# Fitting a minibinder to a DUF6894 protein

This site asks a binder to cover a nonpolar patch while accommodating the acidic side chains around it, which are costly to strip of water without a polar partner. The target is a DUF6894 domain-containing protein from Hyphomicrobiales, possibly just one domain of it, and the binder is a helical protein of 90 residues.

Target sequence: MPRYFFATRVGADLLPDPEGRTLRDADEAWEVARNLIREVLRESGPTSRLLSAILEVTDEAGEIVFEFPFSEAVVPPGEPGGTLH

Starting binder: SAEKQEVRRQALIRAILSVARRHRAPIDLDELRRKLMASRTKEEFFAVVNSFPLSDEVRNIMLLIIELHFVQDGQKMAIEAREARAAGLQ

Predicted structure:
Amino acid sequence: MPRYFFATRVGADLLPDPEGRTLRDADEAWEVARNLIREVLRESGPTSRLLSAILEVTDEAGEIVFEFPFSEAVVPPGEPGGTLH
Amino acid sequence: SAEKQEVRRQALIRAILSVARRHRAPIDLDELRRKLMASRTKEEFFAVVNSFPLSDEVRNIMLLIIELHFVQDGQKMAIEAREARAAGLQ
């Protein structure tokens, strides 16, 4: 199973993920990223600074698999779960 | 494990110090480092950051980084607990 690293970029500043997580595939990594961001926004509230952050998901080779802007994880009012898959 | 948690904690401390350096915060970085090294909980890290005369921009970046770290740490610990329980049930 591949390993993915979930680093957060705020402008030029970065919180790395030194351990990463072993996940089934990139689709699972995407769900993990979305849930991580939503938990942070729940704990801290959706301030403009938080919404400008980007989660960078990389593989073991250091290649970017995807980027997830925090603003894209916000659940519109009235939609439970926030996922339409 | 305790070793993985310590690696993540050290990465958090380095990230906070990197923010202070990048933004040229007018504070004693050795004192910041020492207080961060003594911190374990989210609330302790928040208290350390809030004890320094930082701009709102720099403070809010550091507080965000701390929050993100502890959300990830909690998720990793929960996964480890589930895996340990599943292994013990075999």

Binder helix 4 lies across the target's Val10, Leu15, Leu36, Val40 and Leu50, while helix 1 follows the target's strand and loops from Ala12 to Glu19. All structures and changes in binding described here are computed, and none has been checked by experiment. Each trial makes its replacements in the parent, meaning the best binder so far, and is judged against it.

## The region around target Val10, Asp13 and Arg49

Leu64Tyr is predicted to be harmful. The leucine rests against target Val10 and Leu50, whereas the tyrosine keeps Leu50 but trades Val10 for Arg49. Binder Ala15 also loses touch with target Leu15, although binder Lys4 gains a salt bridge to target Glu19. A large ring with a polar tip probably fits this nonpolar spot less well.

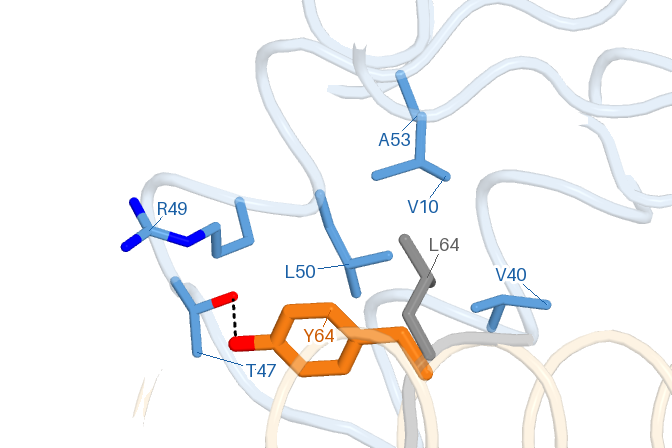
Leu64Tyr near target Val10, Arg49 and Leu50, with the old side chain gray, the new one orange and target residues blue. The close-ups each come from a single predicted structure, whose polar contacts are dashed; some don't hold up in repeat predictions, and the text doesn't count them.

Arg22Lys comes out level in the prediction, so the parent stays. On helix 1, the arginine lies against target Ala12, hydrogen bonds to its backbone and forms a salt bridge with target Asp13. Lysine retains only the hydrogen bond, which suggests that the salt bridge adds little here.

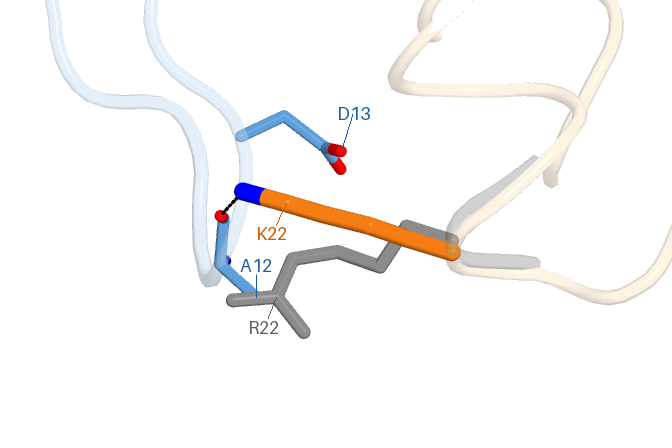
Arg22Lys beside target Ala12 and Asp13.

Glu57Leu with Ile61Leu comes out far behind in the prediction. Both are on helix 4, where position 57 only grazes target Arg49 before and after. Position 61 keeps target Asp13 but shifts from Arg49 to Val10. On helix 1, Ala15 loses target Leu15, and Arg22 loses its hydrogen bond to target Ala12. The pair may disturb how that neighbouring helix sits, but neither replacement can be blamed alone.

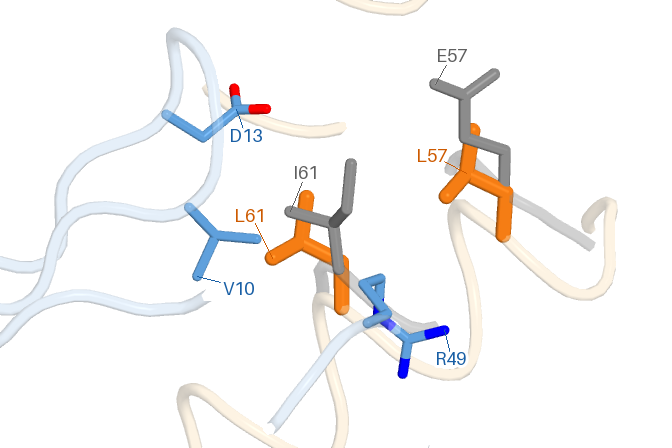
Ile61Leu and Glu57Leu with target Val10, Asp13 and Arg49.

## The middle of helix 4

Leu63Phe plus Glu67Tyr is predicted to be harmless, and is not carried forward. Position 63 has no lasting contact with the target in either form. Glu67 sits against the similarly charged target Glu43, while tyrosine removes that pairing, hydrogen bonds to the Glu43 backbone and reaches target Ser44. The contacts look more comfortable, so they do not explain the lack of gain.

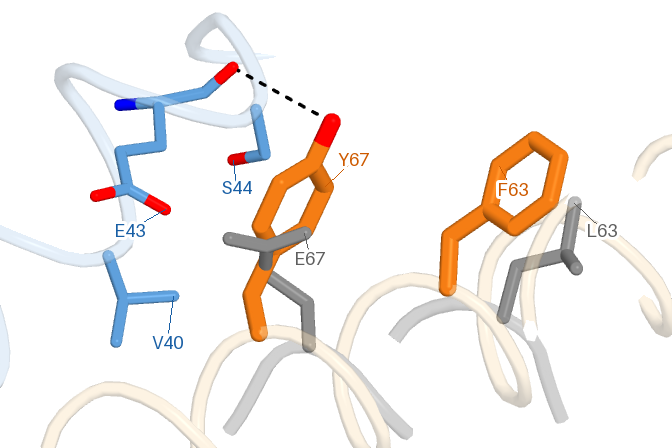
Glu67Tyr and Leu63Phe with target Val40, Glu43 and Ser44.

The prediction puts His69Leu behind the parent. Both side chains merely brush target Leu15, and the contacts offer no reason for the loss.

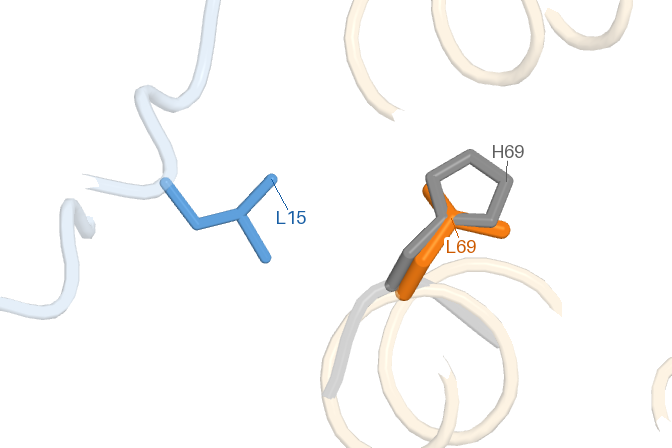
His69Leu near target Leu15.

Together, Glu57Tyr and Leu64Met are predicted to be harmful. Tyrosine settles against target Arg49, which the glutamate hardly reaches, and methionine adds Arg49 to the leucine's contacts with target Val10 and Leu50. Touching more of the target evidently does not guarantee a better design. Methionine's flexibility or the loss of an acid near Arg49 could be costly, but this trial cannot separate them.

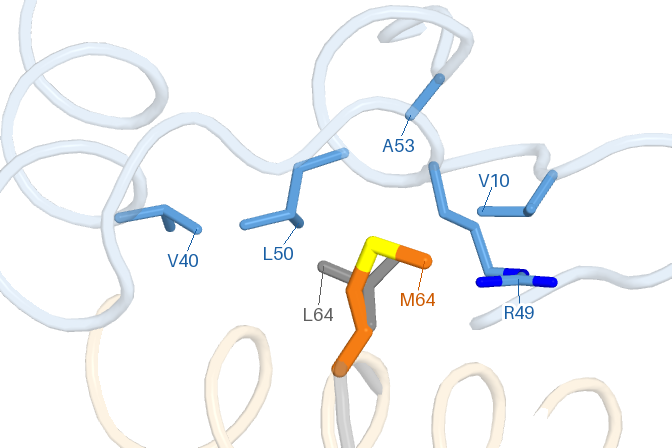
Leu64Met among target Val10, Arg49 and Leu50.

## The target's proline loop and acidic rim

Val7Tyr makes no appreciable difference in the prediction, and valine stays. Either residue rests on target Pro18 from the early part of helix 1, and the larger ring finds no additional partner.

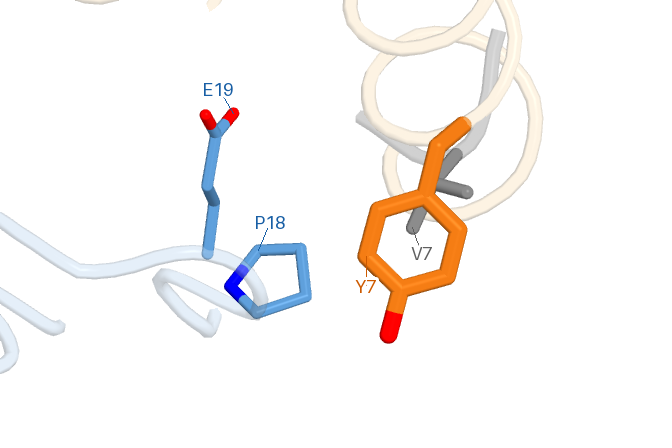
Val7Tyr beside target Pro18 and Glu19.

Ala11Thr with Gly74Arg comes out ahead in the prediction, and both enter the parent. On helix 1, threonine extends the alanine's contact with target Pro18 to Pro16, and nearby binder Arg8 now leans on target Glu19. On helix 4, where glycine has no consistent partner, arginine forms salt bridges with target Glu39 and Glu43. Fuller coverage of the prolines and a positive charge facing the acidic helix are both plausible benefits, though neither is tested alone.

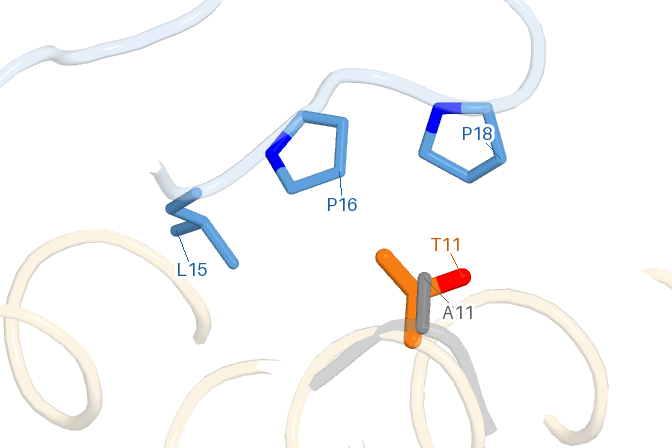
Ala11Thr with target Leu15, Pro16 and Pro18.

In this new parent, His69Gln is predicted to be harmless, and histidine is retained. Glutamine, like histidine, only skims target Leu15. Binder Val7, Arg8 and Ile79 lose their packing against target Pro18, Glu19 and Arg21, respectively, at no evident cost. Given the result with leucine, position 69 may prefer a polar side chain for reasons the interface contacts do not reveal.

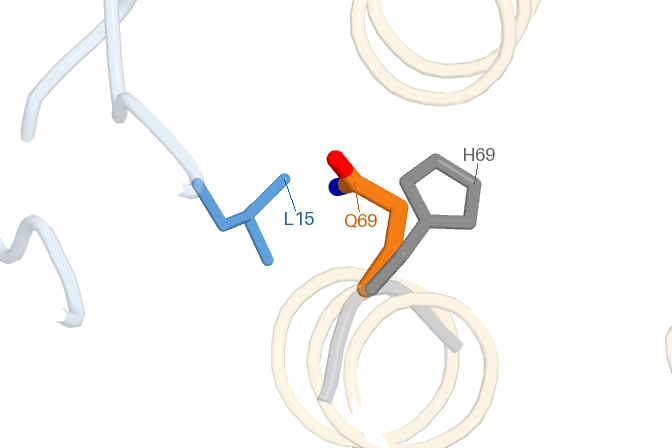
His69Gln near target Leu15.

Arg8Lys falls behind in the prediction. Both residues form a salt bridge from helix 1 to target Glu19, but arginine also lies against that glutamate, while lysine leans on target Pro18. Binder Val71 loses target Leu36 as well. Since the charge is unchanged, the reach or flat shape of arginine's guanidinium group probably matters.

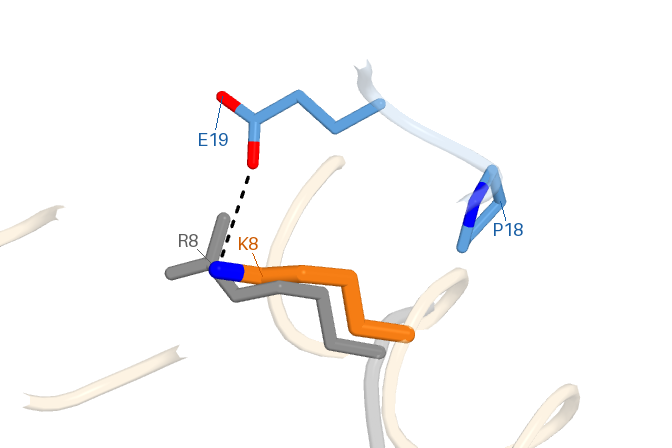
Arg8Lys beside target Pro18 and Glu19.

Ile61Lys is predicted to be harmful. The isoleucine offers only nonpolar contact near target Asp13. Lysine forms a salt bridge with that aspartate, lies against it and target Val10, and hydrogen bonds to the Val10 backbone. These attractive contacts do not account for the outcome, though they may fail to repay the cost of dehydrating and immobilizing a lysine.

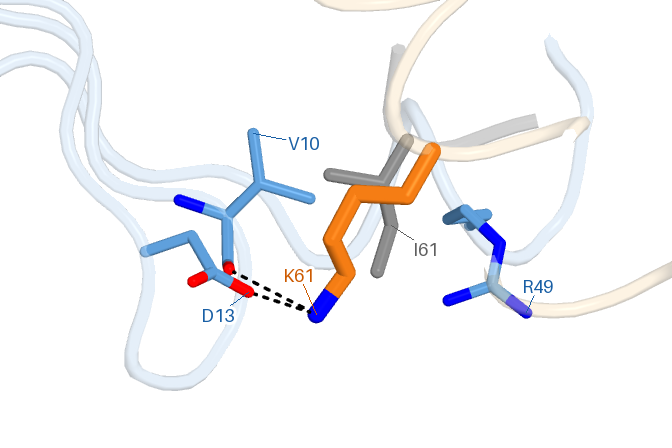
Ile61Lys with target Val10, Asp13 and Arg49.

Farther along helix 4, Lys76Tyr is predicted to be helpful and joins the parent. The lysine forms salt bridges with target Asp17 and Glu19. Tyrosine gives these up to lie along target Asp17, Glu19, Gly20 and Arg21, hydrogen bonding to Asp17 and the Gly20 backbone. A broad ring with a hydroxyl seems to suit this loop better than a flexible positive charge. The predicted gain comes even though binder Arg82 now approaches the like-charged target Arg21, and binder Arg8 no longer leans on Glu19.

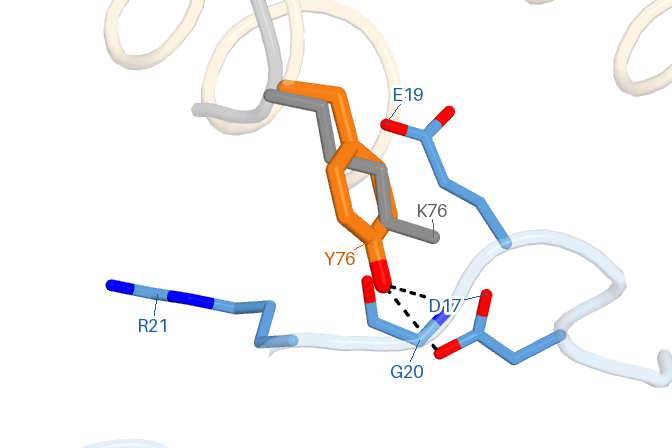
Lys76Tyr with target Asp17, Glu19, Gly20 and Arg21.

With Thr11Glu, the design comes out far behind in the prediction. Glutamate touches target Pro16 and Pro18 just as threonine does, but binder Ala15 loses target Leu15. The prolines offer a carboxylate no hydrogen bond donor, and their loop is already acidic, which may explain why small, neutral alanine and threonine are accommodated more easily.

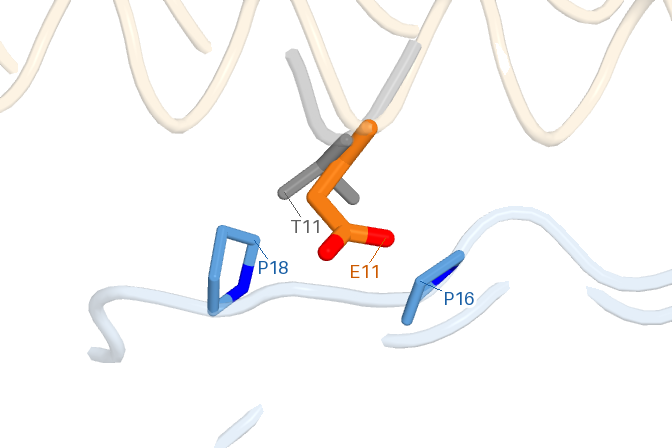
Thr11Glu beside target Pro16 and Pro18.

## Helix 3 and the surface facing the target's strands

Phe46Leu, on helix 3, is predicted to be harmless and is not kept. Neither side chain makes sustained contact with the target. Elsewhere, binder Glu67 gains a hydrogen bond to target Ser44, while binder Gln75 loses its bond to target Glu39.

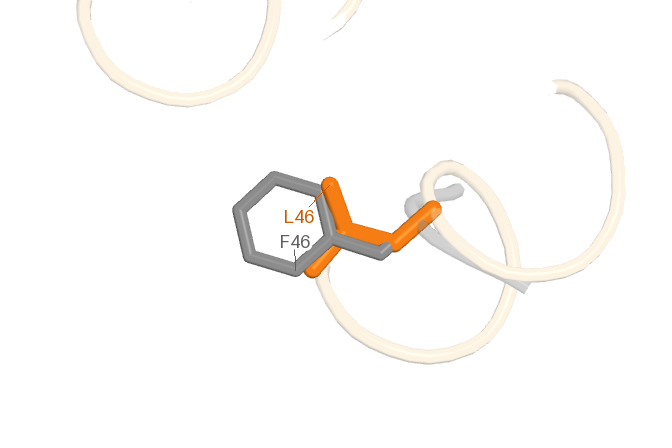
Phe46Leu, with no target residue close enough to be drawn.

Ile65Phe comes out ahead in the prediction and is carried forward. From helix 4, isoleucine reaches only target Leu15, whereas phenylalanine spreads across Asp13, Leu14 and Leu15. Binder Glu67 and Leu68 also gain contact with target Glu43 and Leu36, respectively, while binder Leu64 loses target Val10. The flat ring probably covers the strand more fully than the shorter, branched side chain can.

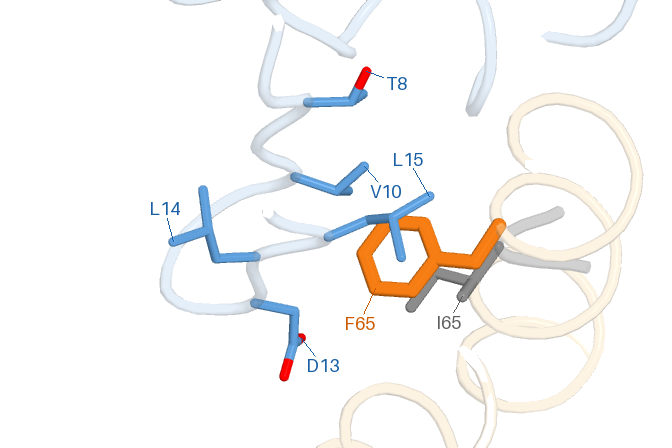
Ile65Phe with target Val10, Asp13, Leu14 and Leu15.

Asn60Glu combined with Ile61Glu finishes level in the prediction, leaving the parent unchanged. Position 60 stays against target Arg49, and position 61 keeps target Val10 while bringing a negative charge up against Asp13. Binder Arg74 loses its salt bridge to target Glu43, and binder Gln75 its hydrogen bond to target Glu39. The contacts do not explain this tolerance. Glu60 might compensate through attraction to Arg49, but in any case position 61 does not always exclude a charge.

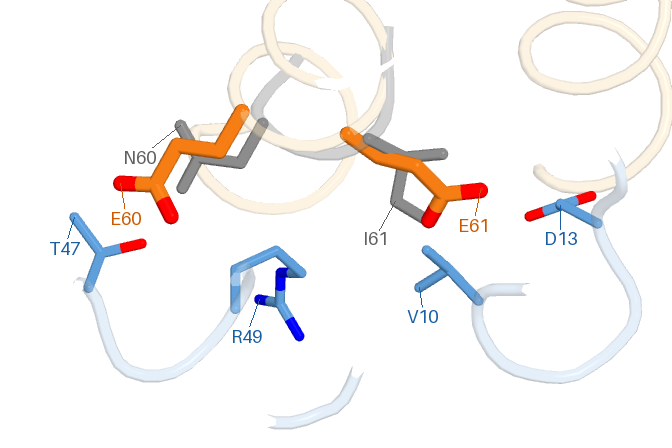
Ile61Glu and Asn60Glu with target Val10, Asp13 and Arg49.

Phe65Arg is predicted to be very harmful. Arginine spans target Asp13, Leu14 and Leu15 as the ring does and adds a hydrogen bond to the Asp13 backbone, while binder Ala15 loses Leu15. Isoleucine and phenylalanine are both nonpolar, so the likely problem is a charge partly buried against the target's leucines.

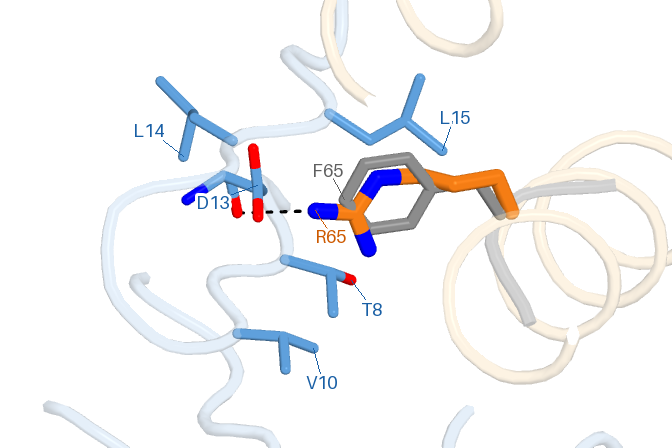
Phe65Arg with target Val10, Asp13, Leu14 and Leu15.

## The interface as a whole

The best design combines Ala11Thr, Ile65Phe, Gly74Arg and Lys76Tyr. It comes out far ahead of the starting binder in the prediction, and its interface is modelled with confidence.

Final binder: SAEKQEVRRQTLIRAILSVARRHRAPIDLDELRRKLMASRTKEEFFAVVNSFPLSDEVRNIMLLFIELHFVQDRQYMAIEAREARAAGLQ

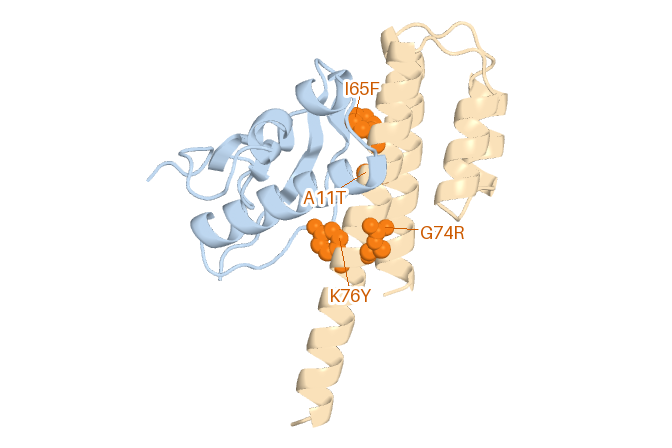
The final complex, with the target pale blue, the binder pale orange and the side chains that differ from the start as orange spheres.

The predictions favor a nonpolar centre on binder helix 4, with an aromatic ring at 65 over the target's Asp13 to Leu15 strand and leucine at 64 against target Leu50. Binder Leu68 and Val71 cover target Leu36 and Val40, and binder Gln72 hydrogen bonds to the backbone of target Phe6, although no trial varies these positions.

Around the rim, they favor tyrosine at binder position 76 along the target's Asp17 to Arg21 loop, and arginine over lysine at 8 facing target Glu19. A small, neutral threonine at 11 on the target's prolines and an arginine at 74 facing target Glu39 and Glu43 are supported as a pair. Binder positions 7, 22 and 46, and 63 and 67 together, tolerate the alternatives tried.

The predictions argue most strongly against glutamate at binder position 11, arginine at 65 and paired leucines at 57 and 61. Each of these also separates binder Ala15 from target Leu15, making that contact worth watching. Tyrosine at 64, lysine at 61, leucine at 69 and the combination of Tyr57 with Met64 are disfavored too. Acidic as this site is, a positive charge is not automatically predicted to help, and the side chain's shape and surroundings appear to count just as much.